On this target, a deazaflavin-dependent oxidoreductase of the nitroreductase family from the Terrabacteria group, the binder covers two helical stretches and the loops beside them. One helix, near the N-terminus, offers methionine, isoleucine and histidine side chains. The other stretch is rich in tyrosine, and a nearby loop presents serine and glycine.

Target sequence: MPARTVMRMISGTHELWYRLSGGRIGGRLGHLPILLLTTTGRRSGRRLTTPLVYLPDGENLVIIASNGGSDRHPEWWLNLRSQPAAEVQIGPDTRAVVAHKAEGDERERLWRAVVELYHGYDEYRRMTSREIPVVVLTPKN

The binder is a 115-residue nanobody, which starts as: QVQLQESGGGLVQAGGSLRLSCAVSGIAVAIADLYWYRQAPGKQRELVAIILFLDGPAYADSAKGRFTISRDNTKNTVYLQMDNLKPEDTAVYYCNARIGRVSYWGQGTQVTVSS

In silico complex, binder last:
């Protein structure tokens, strides 16, 4: 296939390929693990699914609400602030989780761990002076 | 072989606009972290704009509100739209793409903004 045709297929379908393959397709970028986070829209009630790089931390999962250094938070974080119960898919497994924002020493520890995994987030931080939320997803019993 | 080729630089008067392009071959921009850097004579190279694979764009303070990074996955090309240009934007602009821990650089394109 020409590279252009393959590119068009990839760009429109990450969530679909992730779901259909049980995470074999789209579940990693090199060494970076990717989950699908599904949140409930705070205005619409519609489900929003977002692929995100994550870090395991014991039983918890850690994600970053950088929104590229924008003054605006990403929609999935606004949704989680309104409804912290959410769903994640990691590989073939789907789990219920509850979100909280890491603060203080927890935030600092987790930020360093995430940046060690994915340098791009430190570059985002250097492009803004505002604190970027570190979000912890805890298994729901 | 991965290649990045910048174009679209040149001479422009202050207040003008330029659109830089970075044509990419050998890797897909759709799955890369994408960066624009610049280096003025006698200065250190600085990050101007970034767009991560799974996250939106971010800009240096000097570029916010004036520059826009984007990608076209169909053309496998990265862009930097530069509006309201100032003499201090004069620099060589470099495109950079990263997949995992591997980074690829273009040769750069000169942007010169006259007063």
């Amino acid at each position: 296939m020409p590279a252009r045709t393959v590119m068009r297929m990839i760009s429109g379908t990450h969530e679909l390929w992730y779901r259909l393959s049980g995470g074999r397709i789209g579940g990693r970028l090199g060494h970076l693990p990717i989950l699908l986070l599904t949140t409930t829209g705070r205005r619409s009630g519609r489900r929003l699914t977002t692929p995100l790089v994550y870090l395991p931390d014991g039983e918890n999962l850690v994600i970053i609400a950088s929104n590229g250094g924008s003054d605006r938070h990403p929609e999935w974080w606004l949704n989680l602030r309104s409804q912290p119960a959410a769903e994640v898919q990691i590989g073939p497994d789907t789990r219920a989780v509850v979100a909280h924002k890491a603060e203080g020493d927890e935030r600092e520890r987790l930020w360093r761990a995430v940046v060690e995994l994915y340098h791009g987030y430190d570059e985002y931080r250097r492009m803004t002076s505002r604190e970027i939320p570190v979000v912890v997803l805890t298994p729901k019993n | 072989q991965v290649q990045l080729q910048e174009s679209g630089g040149g001479l422009v008067q202050a207040g003008g606009s330029l659109r830089l392009s970075c044509a990419v071959s050998g890797i897909a921009v759709a799955i890369a972290d994408l960066y624009w850097y610049r280096q003025a004579p006698g200065k250190q190279r600085e990050l101007v704009a970034i767009i991560l694979f799974l996250d939106g764009p971010a800009y240096a303070d000097s570029a916010k509100g004036r520059f826009t990074i984007s990608r076209d996955n169909t053309k496998n090309t990265v862009y930097l739209q530069m509006d309201n240009l100032k003499p201090e934007d004069t620099a060589v602009y470099y495109c950079n793409a990263r997949i995992g821990r591997v980074s690829y650089w273009g040769q750069g394109t000169q942007v010169t903004v006259s007063s």

Residues are numbered sequentially along each chain, not by an antibody scheme. None of these binders has been made or tested, so every structure and binding effect here is a prediction. A script picks the replacements, and each candidate is compared with the baseline, the best design so far. Replacements carry forward only when the candidate beats it.

## Candidate 1: F53Y and R101F

The binder's Phe53, in CDR2, rests against target His14 and Leu29, while its Arg101, in CDR3, hydrogen-bonds to target His31. Do F53Y and R101F make the nanobody bind better?

Result: Yes, predicted binding goes up, and this becomes the baseline.

Tyr53 keeps both neighbours, reaches target Ile10 and hydrogen-bonds to His14. Phe101 lies against His31 without the old hydrogen bond. Binder Leu54 also picks up His14, while a few contacts elsewhere drop away. The new hydroxyl plausibly helps, but the two replacements cannot be separated.

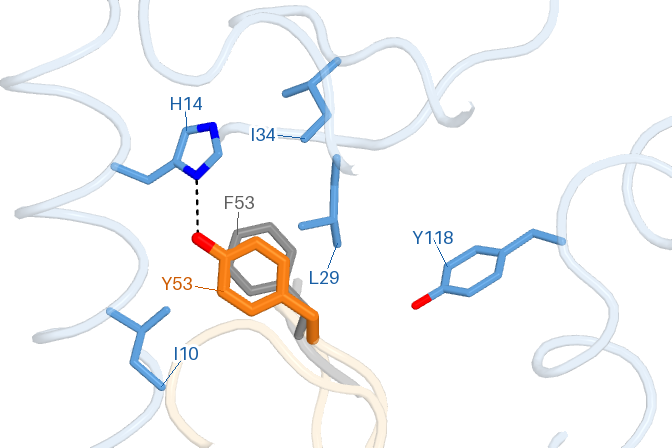
F53Y, with the old side chain in gray, the new one in orange, and target residues including Ile10, His14 and Leu29 in blue. In every panel, a dashed line is a polar contact in that particular model; the text counts only contacts that most of the models share.

## Candidate 2: Y35T

In this baseline, the binder's Tyr35, in CDR1, only grazes target Gly120. What happens to binding if Y35T is introduced?

Result: Predicted binding increases, and Thr35 is carried forward.

The smaller threonine makes no consistent contact with the target, so the contacts do not explain the gain.

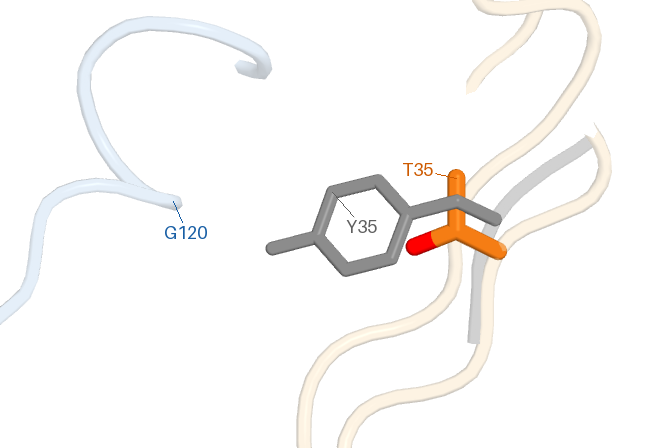
Y35T, shown with target Gly120.

## Candidate 3: L52V, Y53T and P57L

In the binder's CDR2, Leu52 nestles among target Tyr118, Gly120, Tyr121 and Tyr124. Tyr53 leans on target Leu29, and Pro57 shares a backbone hydrogen bond with target Gly69. Gain, loss or no change from L52V, Y53T and P57L?

Result: A large predicted loss.

The binder can no longer be placed reliably on the target. Shortening two contacting side chains and removing a rigid proline could each hurt, and none can be singled out.

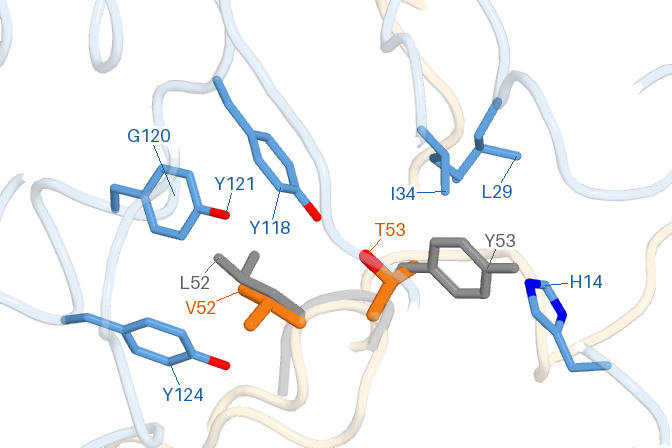
L52V and Y53T laid onto the baseline's pose, with target residues including Leu29, Tyr118 and Tyr124.

## Candidate 4: G56L

The binder's Gly56, in CDR2, has no side chain and hydrogen-bonds to target Tyr124 through its backbone. Is G56L enhancing, neutral or detrimental for affinity?

Result: Enhancing, by prediction, so Leu56 joins the baseline.

Leucine keeps the backbone bond and reaches target Ala3, Arg4 and Met7 on the N-terminal helix, plus Asn67 in the loop. Binder Leu54 gains target Ile10 and Ser11, and binder Ala58 gains target Gly68. The nonpolar side chain probably fills a gap between helix and loop, helping its neighbours settle.

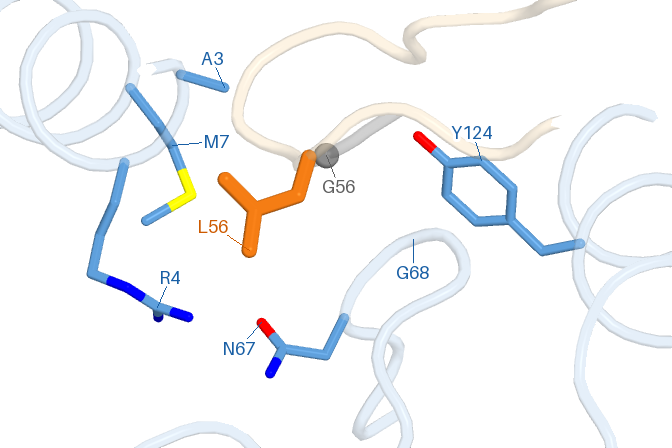
G56L among target Ala3, Arg4, Met7, Asn67, Gly68 and Tyr124.

## Candidate 5: I31P, T35Y and I50L

In the binder's CDR1, Ile31 brushes target Leu29 and Thr35 has no regular partner. Its Ile50, in CDR2, sits against target Glu123, Tyr124 and Met127. Do I31P, T35Y and I50L disrupt association?

Result: No, association is predicted to improve, and all three are kept.

Pro31 and Leu50 touch what their predecessors did, and the restored Tyr35 skims target Gly120. A stiffer CDR1 or a better-fitting leucine might contribute, but the contacts offer no clear explanation. Both threonine and tyrosine at position 35 have now appeared in improved candidates.

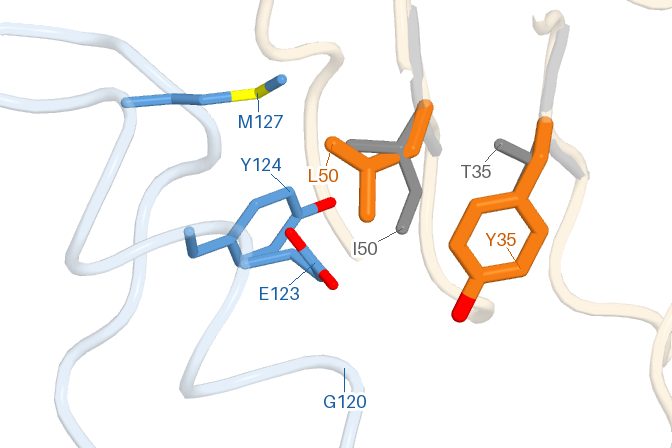
I50L and T35Y, with target Gly120, Glu123, Tyr124 and Met127.

## Candidate 6: L54M and Y59F

In CDR2, the binder's Leu54 fits against target Ile10, Ser11, His14 and Pro51, while its Tyr59 just reaches target Met127. Do L54M and Y59F improve binding?

Result: No, predicted binding is far worse.

No dependable arrangement of the complex emerges. Position 54 is the likelier cause, since a longer, more flexible methionine replaces a well-packed leucine, but Y59F may contribute.

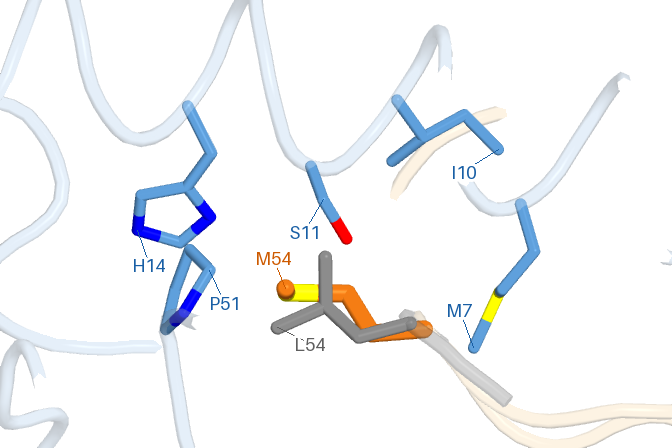
L54M beside target Met7, Ile10, Ser11, His14 and Pro51.

## Candidate 7: R98S

The binder's Arg98, in CDR3, makes glancing contact with target His119. If R98S goes in, what happens to binding?

Result: Predicted binding stays about the same, and the baseline keeps Arg98.

Serine has no lasting target contact. Losing a long, charged side chain at so little cost suggests that this position is peripheral.

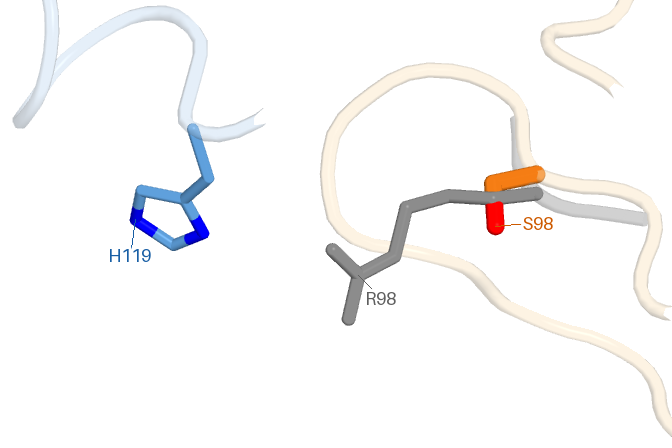
R98S, shown with target His119.

## Candidate 8: L54I

The binder's Leu54 bridges target Pro51 and the helix residues Ile10, Ser11 and His14. Does L54I bring a gain, a loss or no change?

Result: A large loss in predicted binding.

The model finds no convincing placement for the binder. Isoleucine matches leucine in size and greasiness but branches closer to the backbone, so this site appears to select for shape.

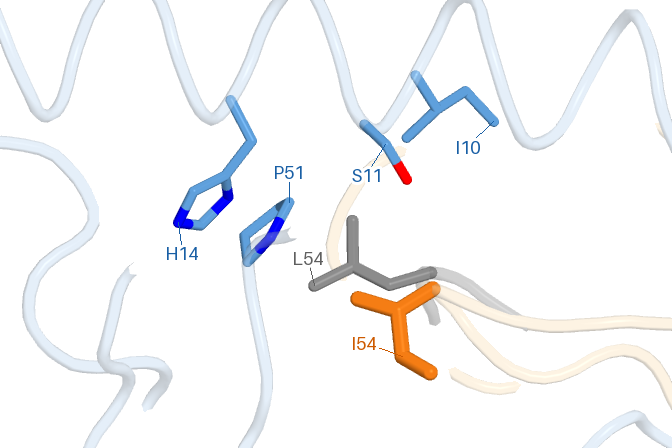
L54I laid onto the baseline's pose, with target Ile10, Ser11, His14 and Pro51.

## Candidate 9: L54V and L56G

Two binder leucines meet the target's N-terminal helix, Leu54 around Ile10 and His14, and Leu56 at Ala3, Arg4 and Met7. Are L54V and L56G together enhancing, neutral or detrimental?

Result: Strongly detrimental to computed affinity.

The binder shifts. Val54 moves to target Leu29, Val53, Tyr118 and Tyr121, and Gly56 retains only faint contacts. Binder Tyr53 gains a backbone bond to Tyr118 but loses target Ile10 and its hydrogen bond to His14. Trimming both leucines seems to release the helix, and the new contacts do not compensate.

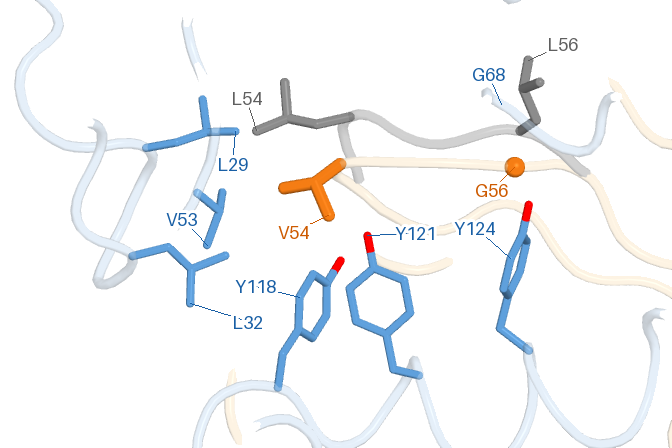
L54V and L56G, with the baseline binder laid onto the candidate's pose near target Leu29, Val53, Tyr118 and Tyr121.

## Candidate 10: D55S

The binder's Asp55, in CDR2, hydrogen-bonds to target Ser66 and the backbone of Gly68, and lies against Tyr124. Does D55S disrupt association?

Result: Yes, modelled association is severely disrupted.

Serine keeps the Tyr124 contact but makes neither bond. Binder Leu50, Leu54 and Ala58 each lose a contact, although Tyr35 gains a hydrogen bond to target Glu123. Aspartate's carboxylate probably fastens CDR2 to the target loop in a way that the shorter, neutral serine cannot.

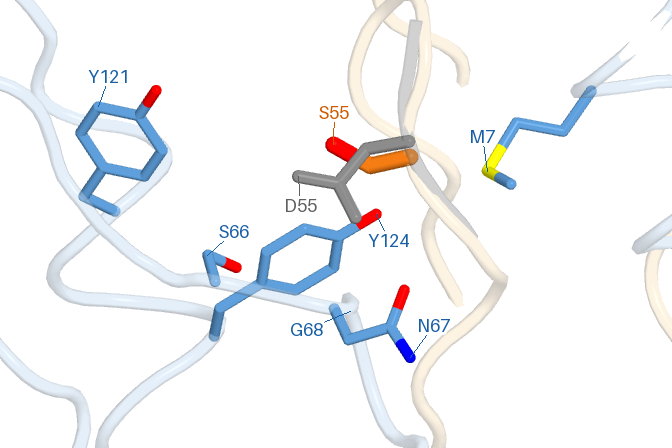
D55S, with target residues including Ser66, Gly68 and Tyr124.

## Candidate 11: Y53F and L56G

The binder's Tyr53 touches target Ile10 and Leu29 and hydrogen-bonds to His14, while its Leu56 spans the N-terminal helix and target Asn67. Do Y53F and L56G make binding stronger?

Result: No, it is predicted to be much weaker.

The binder repositions, with Phe53 against target Met7 and Leu29 and Gly56 hardly engaged. Binder Leu54 leaves Ile10 and forms backbone bonds to target Ser66 and Gly68. Both replacements remove links to the helix, which may explain the move.

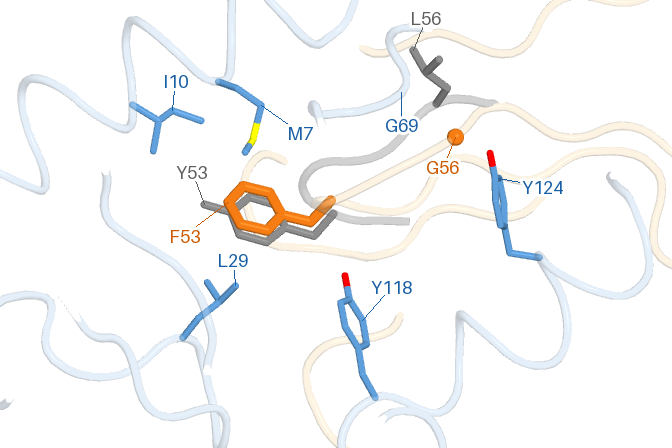
L56G and Y53F, with the baseline binder laid onto the candidate's pose near target Met7, Ile10, Leu29 and Gly69.

## Candidate 12: Y53F and P57G

The binder's Tyr53 hydrogen-bonds to target His14, and its Pro57 touches target Ala3 and pairs with the backbone of Gly69. What happens to binding with Y53F and P57G?

Result: Predicted binding falls sharply.

The modelled complex is too uncertain to read contacts from. Glycine may loosen a loop that proline holds in shape, but the missing hydroxyl could matter too.

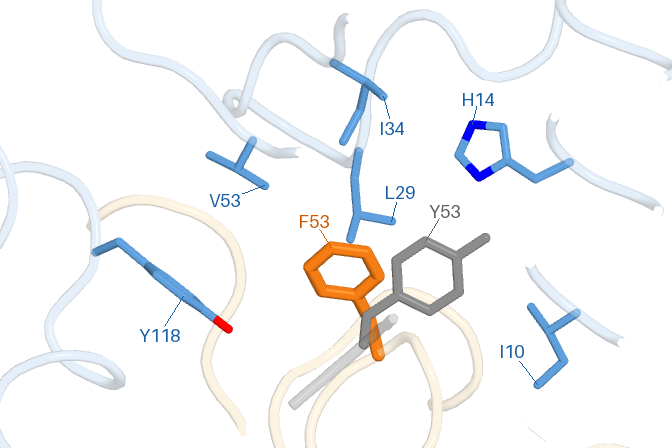
Y53F, with target residues including Ile10, His14 and Leu29.

## Candidate 13: L56G, P57A and F101R

The binder's Leu56 and Pro57 contact both the target's N-terminal helix and its glycine-rich loop, and its Phe101 rests on target His31. Gain, loss or no change from L56G, P57A and F101R?

Result: A large computed loss.

Gly56 only brushes target Gly68 and Tyr124, Ala57 has no stable partner, and Arg101 grazes target His119. The contacts that binder Leu54 and Ala58 gained in candidate 4 also vanish. Lost packing is the likely cause, though each replacement's share is unknown.

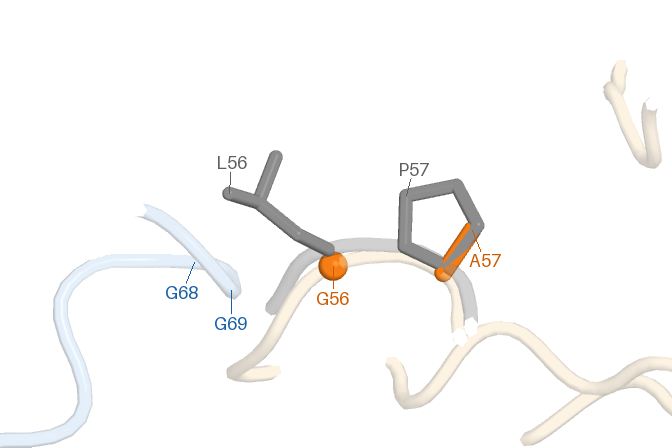
L56G and P57A, with the baseline binder laid onto the candidate's pose near target Gly68 and Gly69.

## Candidate 14: L54M and A58W

The binder's Leu54 meets target Ile10, Ser11, His14 and Pro51, and its Ala58, also in CDR2, tucks against target Gly68, Tyr124 and Met127. Should L54M with A58W be classed as enhancing, neutral or detrimental?

Result: Highly detrimental, according to the prediction.

No trustworthy binding position is found. Tryptophan may be too bulky here, but methionine at 54 also appears in candidate 6, so either could be responsible.

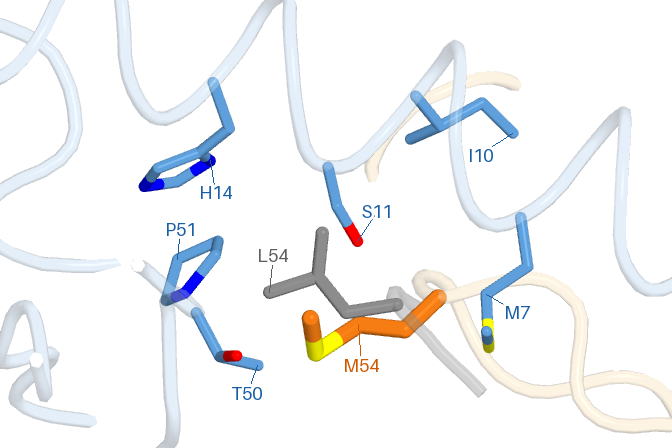
L54M laid onto the baseline's pose, with target residues including Ile10, His14 and Pro51.

## Candidate 15: L52A and Y53F

The binder's Leu52 sits among target Tyr118, Gly120, Tyr121 and Tyr124, while its Tyr53 bonds to target His14. Do L52A and Y53F disrupt association?

Result: Yes, a major disruption is predicted.

The binder's placement becomes uncertain. Alanine probably leaves a hollow among the target's tyrosines, although its effect cannot be separated from that of Y53F.

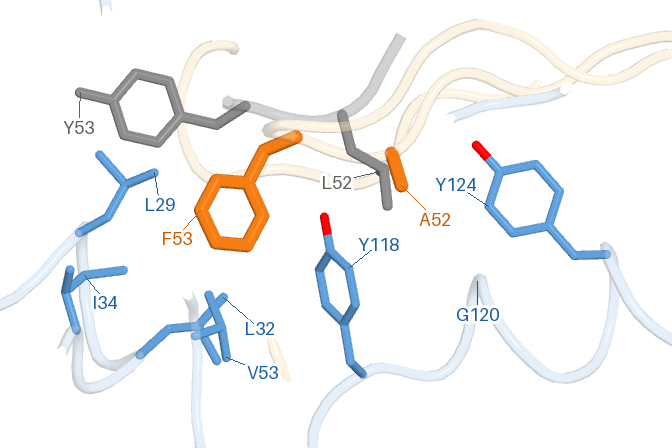
Y53F and L52A, with target residues including Leu29, Tyr118 and Tyr124.

## Candidate 16: L56G

The binder's Leu56 covers target Ala3, Arg4, Met7 and Asn67, and its backbone bonds to Tyr124. Does L56G alone improve binding?

Result: No, predicted binding is far worse.

Gly56 merely skims target Met7 and Gly68. Binder Leu54 loses target Ile10 and Ser11, and binder Leu52 loses its backbone bond to Tyr124. This mirrors candidate 4 and suggests that Leu56 supports the surrounding loop as well as making its own contacts.

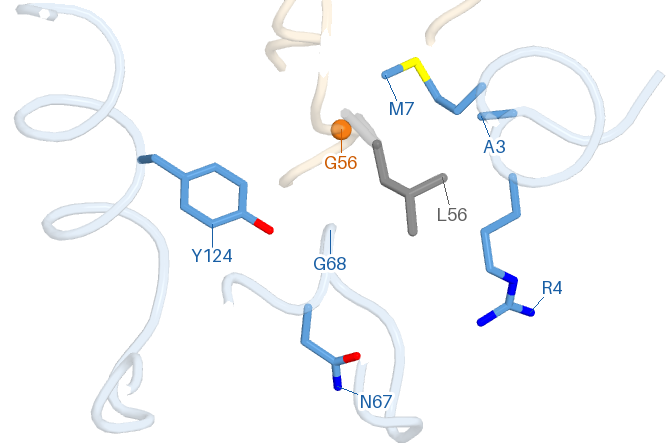
L56G among target Ala3, Arg4, Met7, Asn67, Gly68 and Tyr124.

## Candidate 17: A58M

The binder's small Ala58 lies against target Gly68, Tyr124 and Met127. What happens to binding when A58M is introduced?

Result: Predicted binding drops steeply.

The model cannot settle on a bound position. The likeliest reading is that this space fits a methyl group but not a long side chain, which also agrees with the tryptophan in candidate 14.

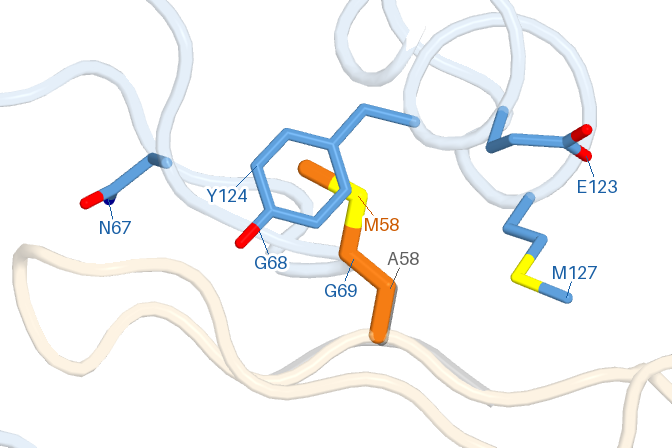
A58M laid onto the baseline's pose, with target residues including Gly68, Tyr124 and Met127.

## What the predictions favor

The best design is candidate 5, which is predicted to bind far better than the starting nanobody. It carries I31P, I50L, F53Y, G56L and R101F, with position 35 back at tyrosine.

Final sequence: QVQLQESGGGLVQAGGSLRLSCAVSGIAVAPADLYWYRQAPGKQRELVALILYLDLPAYADSAKGRFTISRDNTKNTVYLQMDNLKPEDTAVYYCNARIGFVSYWGQGTQVTVSS

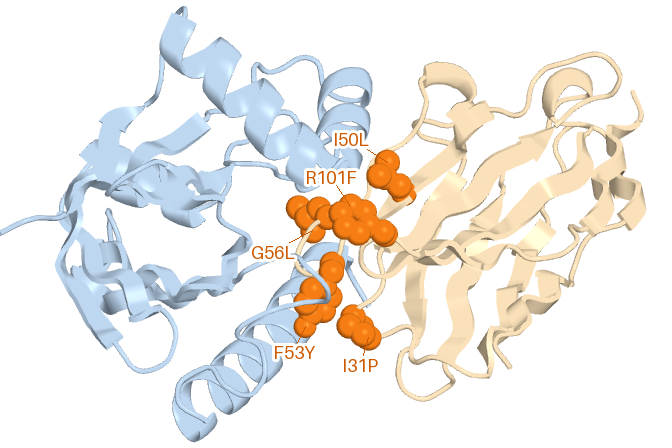
The whole final complex, with the target in pale blue, the binder in pale orange and the side chains that differ from the start as orange spheres.

The predictions favor a binder whose CDR2 engages both helical stretches and the glycine-rich loop at once. Against the target's N-terminal helix, that means leucines at binder positions 54 and 56. At target Ser66 and Gly68, it means a hydrogen-bonding aspartate at 55, with a small alanine nearby at 58. Single replacements support all four choices.

The predictions also favor binder Leu52 among the target's tyrosines, Tyr53 with its hydrogen bond to target His14, and a rigid Pro57, though that evidence comes from combined replacements. Around this core, binder Asp33 bonds to target Tyr118, binder Leu47 and Leu50 cover target Glu123 and Met127, and binder Phe101 meets target His31. Binder positions 35 and 98 look more tolerant.

The changes to avoid, on these predictions, are glycine at 56, a short neutral serine at 55, bulk at 58, and even a close relative of leucine at 54.